A valine in a strand near the end of the target's chain offers a small hydrophobic surface, around which side chains from the binder's third helix gather. The target is a DUF493 domain-containing protein from Oceanispirochaeta, possibly just one domain of it. The binder is a 79-residue minibinder that meets it with its second and third helices. All structures and binding outcomes described here come from computation, not measurement.

Target sequence: MKKNKIAYPCTWSFRAIGINKEDMIRDIKIIMASRKYELKDANKKGKYLSLNLSLWVHSEIERNGIFNTIKSCDSVTVVL

Starting binder sequence: MSAVDKMLLKFLKELKKEAKRRLKKLGLSDDKIVNEQIAEMAPLIYDLIKEDGSPAKMRNVRENLAEKIVKKVKRAAAN

Structure prediction before any mutation:
Amino acid sequence: MKKNKIAYPCTWSFRAIGINKEDMIRDIKIIMASRKYELKDANKKGKYLSLNLSLWVHSEIERNGIFNTIKSCDSVTVVL
Amino acid sequence: MSAVDKMLLKFLKELKKEAKRRLKKLGLSDDKIVNEQIAEMAPLIYDLIKEDGSPAKMRNVRENLAEKIVKKVKRAAAN
């Protein structure tokens, strides 16, 4: 039996990994539009760096939509 | 050879195969770009496996990276 259902709304965090910090910040700002969010520097290793994006999400559909939009950004190599 | 190294080599082979499979469906190929992209990505992939090499996570990573490789080839073909 599955016991891992997520209760919405909730705060969700994404990890965006790429090479250019300023490009990722710009792309994330566009995606967030008028949403409130926190964007924090995280690990930098070699030429790759991570940004942690945290925001209030209202549904799984919204969470997955944001995930896929970030994934599609040219500045983002991987989103987790 | 370490467990992480074995996982990396397997992942790189699978990534290359998946990227080529998607490109073939589009009528495209560019072994130079595919190989260059995979070489550029290898250090990132190694670090991600070392942090958490779970199958679910690494499947997601492979899908992400395959999509990026395909986009790069598509853009080169359009120029």

Each trial makes one substitution in the working design, the best binder predicted so far, and is compared with it.

## Trial 1: position 40

What does Glu40Lys, a charge reversal in the binder's second helix, do?

Result: It is predicted to weaken binding. Glu40 forms a salt bridge with Lys47 in a target loop, whereas lysine only grazes that residue and the target's Tyr48. Losing the attraction between opposite charges is the likely cause. Glu40 stays.

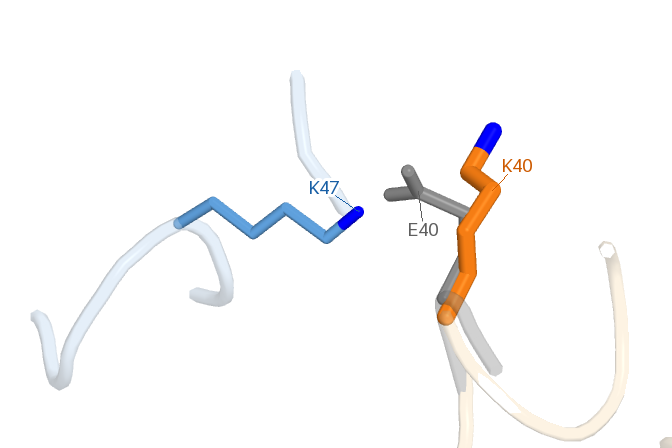
Glu40Lys beside the target's Lys47, with the old side chain in gray, the new one in orange and the target in blue. Throughout, dashed lines are the polar contacts of just the one model drawn; the discussion ignores those that don't recur across predictions.

## Trial 2: position 67

How does Glu67Arg, in the binder's third helix, fare?

Result: Predicted binding is reduced. Glu67 pairs with the target's Lys71, while arginine merely lies against it. The binder's Glu63 takes over the salt bridge, and the binder's own Lys71 loses a hydrogen bond to the backbone of target Ser72. A positive charge beside the target's lysine is probably unwelcome. Glu67 is kept.

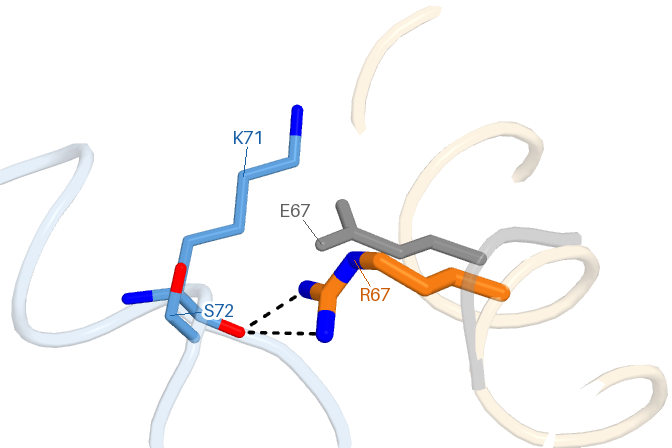
Glu67Arg with the target's Lys71 and Ser72.

## Trial 3: position 44

What follows from Leu44Met in the second helix?

Result: The variant is predicted to bind worse. Leu44 rests on the target's strand residues Ile17 and Tyr48. Methionine keeps these and also reaches Val78, but the hydrogen bond from binder Lys71 to target Ser72 disappears. Branched leucine may fit this hydrophobic patch better than a longer, flexible chain. Leu44 remains.

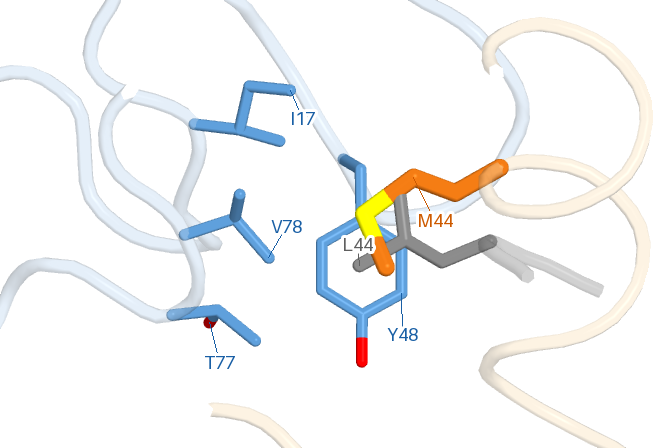
Leu44Met with the target's Ile17, Tyr48, Thr77 and Val78.

## Trial 4: position 48

What is the effect of Leu48Ile, an exchange of isomers in the second helix?

Result: It is predicted to be strongly deleterious. Leu48 only brushes the target's Ile17 and Leu80, yet with isoleucine no reliable bound arrangement emerges. Such light contacts do not explain the loss; branching next to the backbone might disturb the helix or its packing. Leucine is retained.

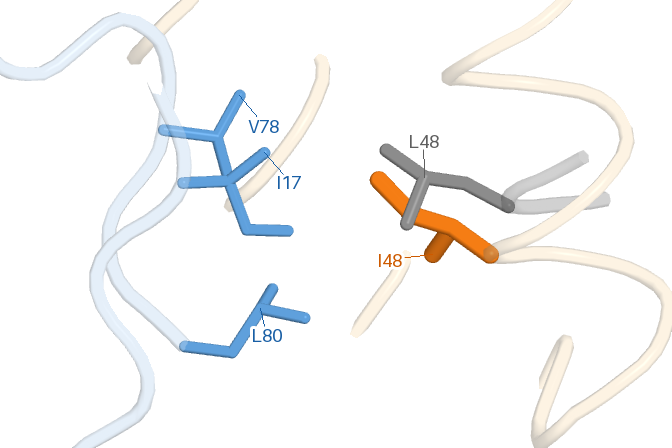
Leu48Ile with the target's Ile17, Val78 and Leu80.

## Trial 5: position 61

What happens with Val61Gly in the third helix?

Result: Predicted binding is much weaker. Val61 sits against the target's Val78, and the glycine variant cannot be placed on the target with confidence. Glycine removes the hydrophobic side chain and tends to destabilize helices, and either effect could contribute. Val61 stays.

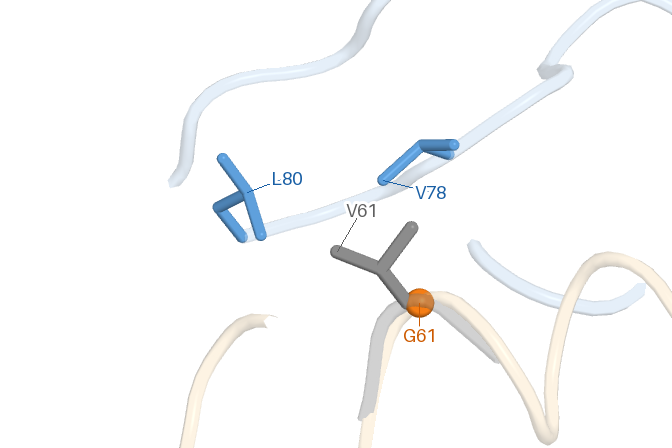
Val61Gly superimposed on the working design, with the target's Val78 and Leu80.

## Trial 6: position 41

How does Met41Tyr, which adds a ring to the second helix, affect binding?

Result: The substitution is predicted to be beneficial. Met41 makes only glancing contact with the target's Tyr48, while tyrosine settles against Thr77 on a target strand. That contact may help, though the gain could also come from replacing a flexible methionine. Tyr41 enters the working design.

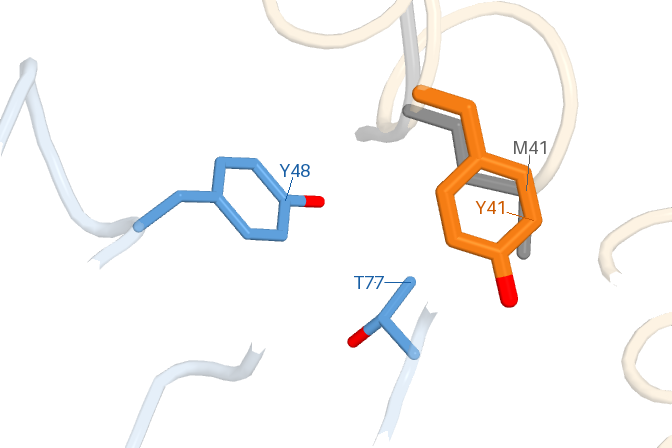
Met41Tyr with the target's Tyr48 and Thr77.

## Trial 7: position 45

What does Ile45Val, in the second helix, change?

Result: Predicted binding is essentially unchanged. Neither isoleucine nor valine makes lasting contact with the target, and the binder seems to tolerate the loss of a methyl group here. The working design keeps Ile45.

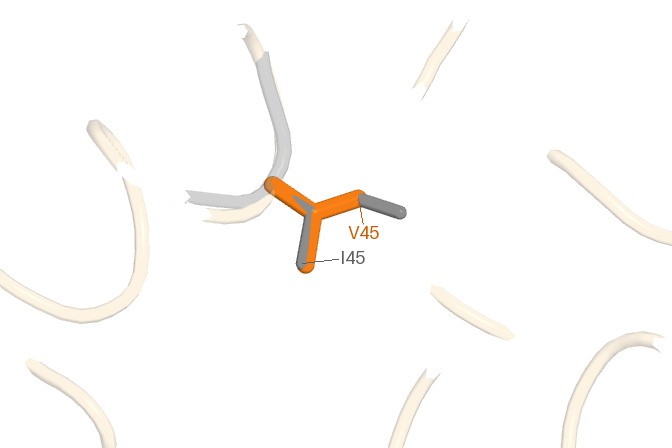
Ile45Val, with no target residue near enough to be drawn.

## Trial 8: position 61

How does Val61Leu fare in the third helix?

Result: It is predicted to bind far worse. Leucine touches the target's Val78, as valine does. Elsewhere, binder Leu48 now presses on target Ile17, and binder Lys50 comes close to the like-charged target Lys45. The extra bulk may shift how the helices sit. Together with the glycine variant, this suggests a space suited to valine's size, so valine remains.

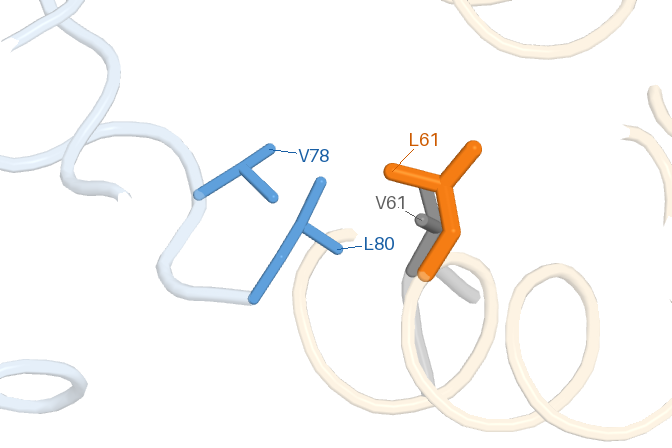
Val61Leu with the target's Val78 and Leu80.

## Trial 9: position 68

What comes of Lys68Leu in the third helix?

Result: Predicted binding is sharply reduced. Lys68 lies along the target's Thr77 and hydrogen-bonds to the backbone of its Lys71, Cys73 and Val76, where a helix gives way to a loop. The leucine variant yields no dependable complex, probably because its side chain cannot donate hydrogen bonds to backbone carbonyls. Lys68 is kept.

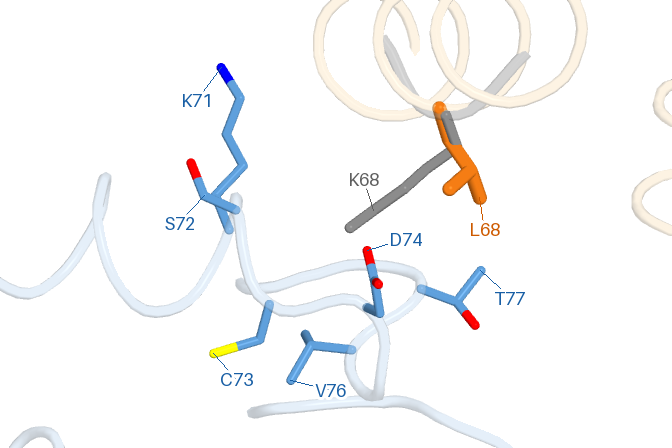
Lys68Leu superimposed on the working design, with the target's Lys71, Cys73, Val76 and Thr77.

## Trial 10: position 68

And what does Lys68Trp do at the same position?

Result: This is predicted to weaken binding greatly, and again the binder's placement is uncertain. Tryptophan has a hydrogen-bond donor, but it is fixed in a bulky, uncharged ring. The target's backbone here appears to need lysine's slender reach and charged tip. Lysine stays.

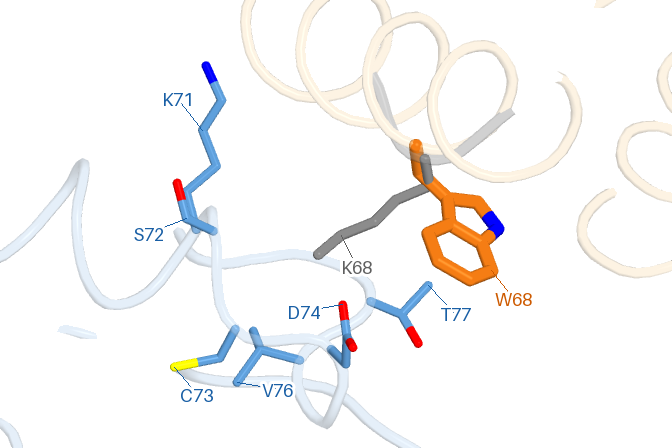
Lys68Trp superimposed on the working design, with the target's Lys71, Cys73, Val76 and Thr77.

## Trial 11: position 64

What is the effect of Asn64Gln, which lengthens an amide side chain in the third helix?

Result: Predicted binding is much stronger. Both residues lie against the target's Lys71 and Val78 and hydrogen-bond to the backbone of Val79, so the contacts alone do not explain the gain. The added methylene may let the amide meet the strand with better geometry, and glutamine also suits helices better. Gln64 joins Tyr41 in the working design.

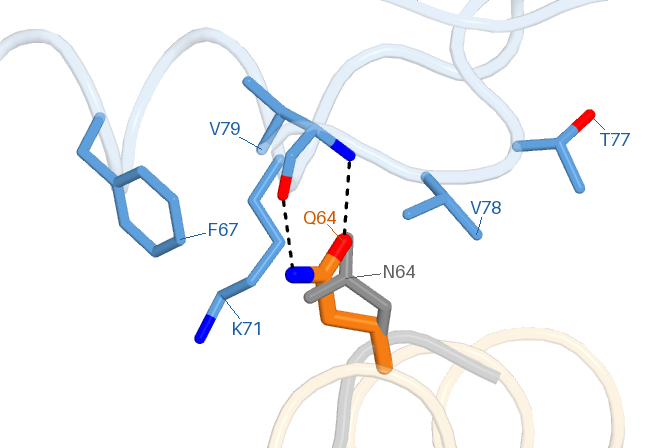
Asn64Gln with the target's Lys71, Val78 and Val79.

## Trial 12: position 51

What follows from Glu51Arg in the second helix?

Result: The change is predicted to be deleterious. Glu51 forms a salt bridge with Arg15 on a target strand, and the substitution puts positive charges side by side instead. Lost attraction and new repulsion may both contribute. Glu51 is retained.

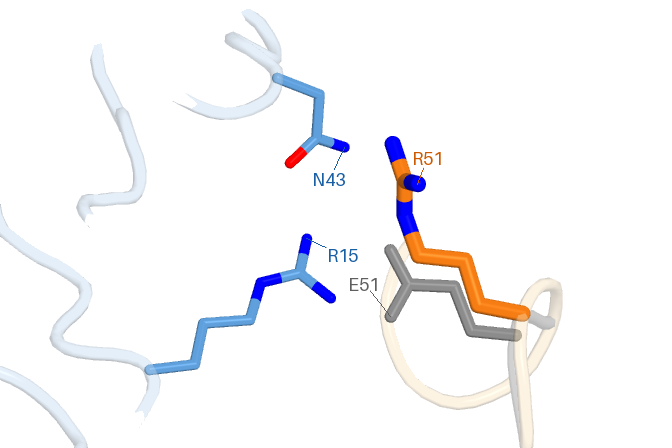
Glu51Arg with the target's Arg15 and Asn43.

## Trial 13: position 31

How does Asp31Glu, in the second helix, affect binding?

Result: It is predicted to be neutral. Neither side chain engages the target consistently, and the negative charge is preserved, so the interface probably senses little difference. Asp31 remains.

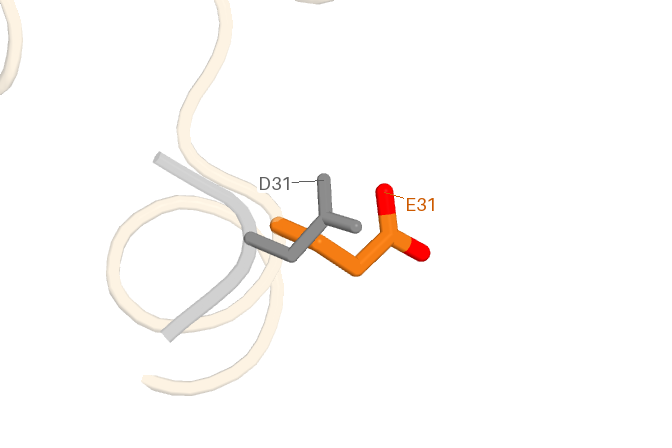
Asp31Glu, with no target residue within drawing range.

## Trial 14: position 64

What happens when Gln64Met puts a nonpolar side chain at this third-helix position?

Result: Predicted binding is weaker. Methionine keeps contact with the target's Lys71 and Val78 and also nestles against Phe67 and Val79, but it loses the hydrogen bond to the Val79 backbone. The salt bridge from binder Glu67 to target Lys71 goes too. Broader hydrophobic contact apparently cannot replace a well-placed amide. Gln64 stays.

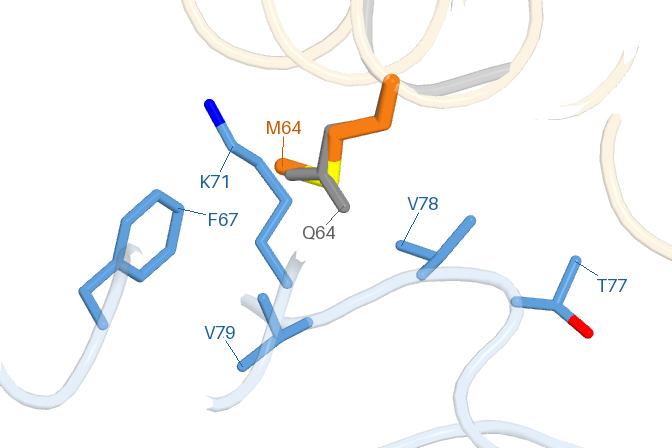
Gln64Met with the target's Phe67, Lys71, Val78 and Val79.

## Trial 15: position 67

What does Glu67Ser do in the third helix?

Result: Predicted binding is about the same. Serine gives up the salt bridge with the target's Lys71 and makes no persistent contact in its place. The bridge therefore looks dispensable, which suggests that arginine's earlier cost came from its charge or bulk. Glu67 is kept.

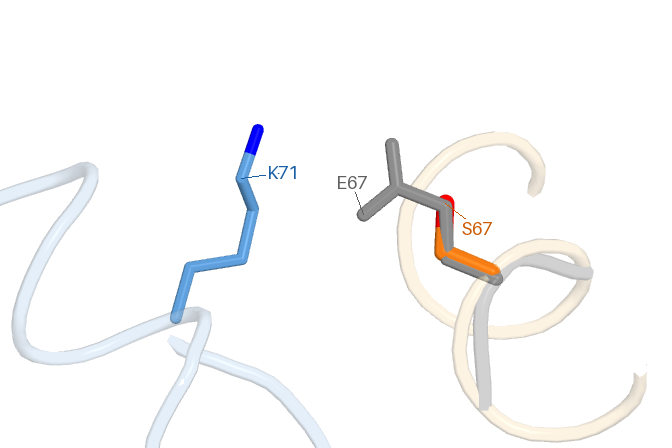
Glu67Ser with the target's Lys71.

## Trial 16: position 41

How does Tyr41Val fare in the second helix?

Result: The substitution is predicted to be neutral. Tyrosine rests on the target's Thr77, while valine only skims it and Tyr48. Binder Lys68 also loses its contact with Thr77. Close packing on that threonine thus seems optional, and may not account for tyrosine's advantage over methionine. Tyr41 remains.

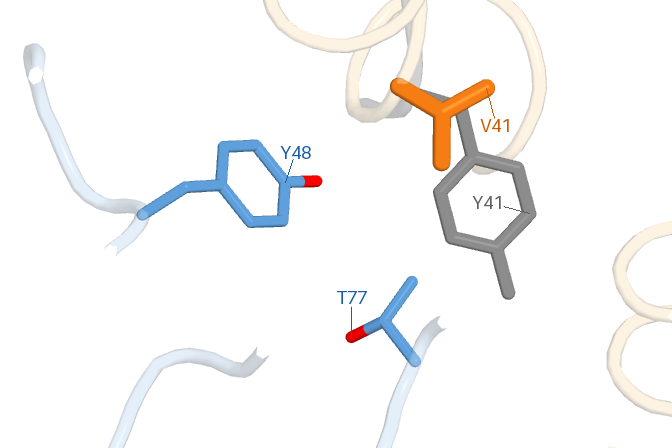
Tyr41Val with the target's Tyr48 and Thr77.

## Trial 17: position 41

What about Tyr41Phe, which removes the ring's hydroxyl group?

Result: Predicted binding is effectively unchanged. Phenylalanine lies against the target's Thr77 as tyrosine does, so the hydroxyl appears to add little. The working design keeps Tyr41.

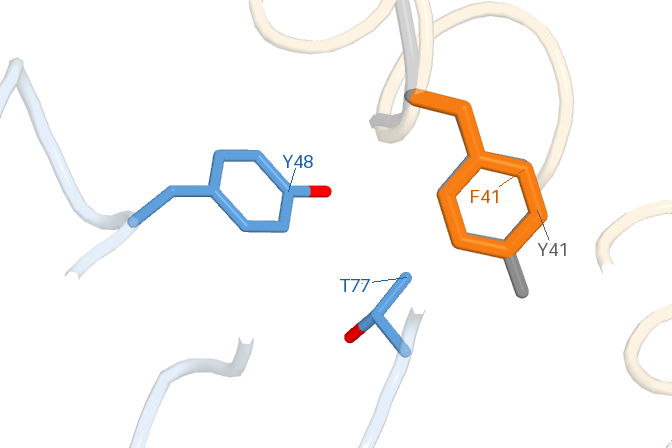
Tyr41Phe with the target's Tyr48 and Thr77.

## Trial 18: position 40

What comes of Glu40Tyr in the second helix?

Result: The variant is predicted to bind worse. In the working design, Glu40 has a salt bridge with target Lys47 and a backbone hydrogen bond with target Tyr48. Tyrosine loses both and simply leans on Lys47, while binder Leu44 shifts from the target's Ile17 to Thr77. As with lysine here, the missing negative charge is a plausible cause. Glu40 stays.

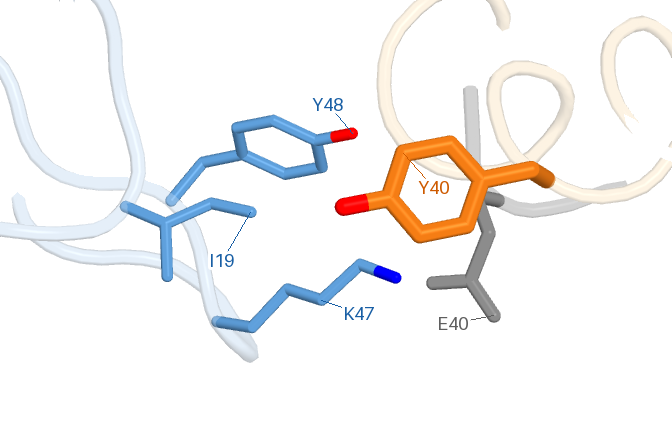
Glu40Tyr with the target's Ile19, Lys47 and Tyr48.

## Trial 19: position 44

What is the effect of Leu44Gln in the second helix?

Result: It is predicted to weaken binding severely. Leucine covers the target's Ile17 and Tyr48, whereas glutamine leaves no trustworthy model of the complex. A polar amide probably suits this hydrophobic patch poorly. Since methionine also falls short, both leucine's shape and its nonpolar character seem to matter, and it is retained.

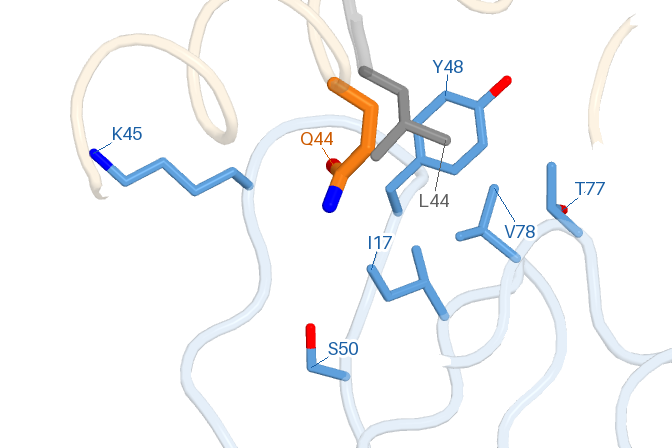
Leu44Gln with the target's Ile17, Lys45, Tyr48 and Val78.

## The best design

The best design carries Met41Tyr/Asn64Gln. It is predicted to bind far better than the starting binder, and its interface is modelled with confidence.

Final binder sequence: MSAVDKMLLKFLKELKKEAKRRLKKLGLSDDKIVNEQIAEYAPLIYDLIKEDGSPAKMRNVREQLAEKIVKKVKRAAAN

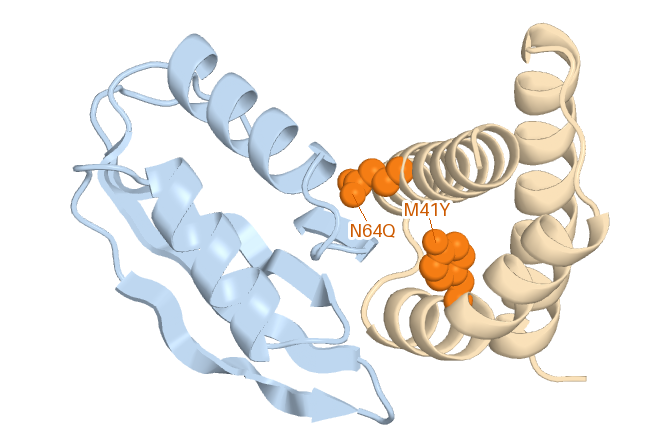
The whole final complex, with the target in pale blue, the binder in pale orange and the side chains that differ from the start as orange spheres.

## What this target wants

The predictions favor a closely fitted hydrophobic center, with binder Leu44 on the target's Ile17 and Tyr48, binder Val61 on the target's Val78, and leucine at binder position 48. Even conservative substitutions at these positions reduce predicted binding. Binder Lys57 and Leu65 also touch the target, at Leu80 and Val78 respectively, but are untested.

They also favor side chains that hydrogen-bond to the target's backbone: glutamine at binder position 64 for Val79, and lysine at 68 for Lys71, Cys73 and Val76. The hydrophobic replacements tried at these positions are best avoided.

Around this center, the predictions favor glutamate at binder positions 40 and 51, facing the target's Lys47 and Arg15. The salt bridges from binder Asp47 to target Lys45, and from binder Lys71 and Arg75 to target Asp74, are not probed directly. Binder position 67 accepts glutamate or serine, but a positive side chain there, or at 40 or 51, is disfavored. Position 41 does about equally well with tyrosine, phenylalanine or valine, and positions 31 and 45, which lack stable target contacts, tolerate the conservative changes tried.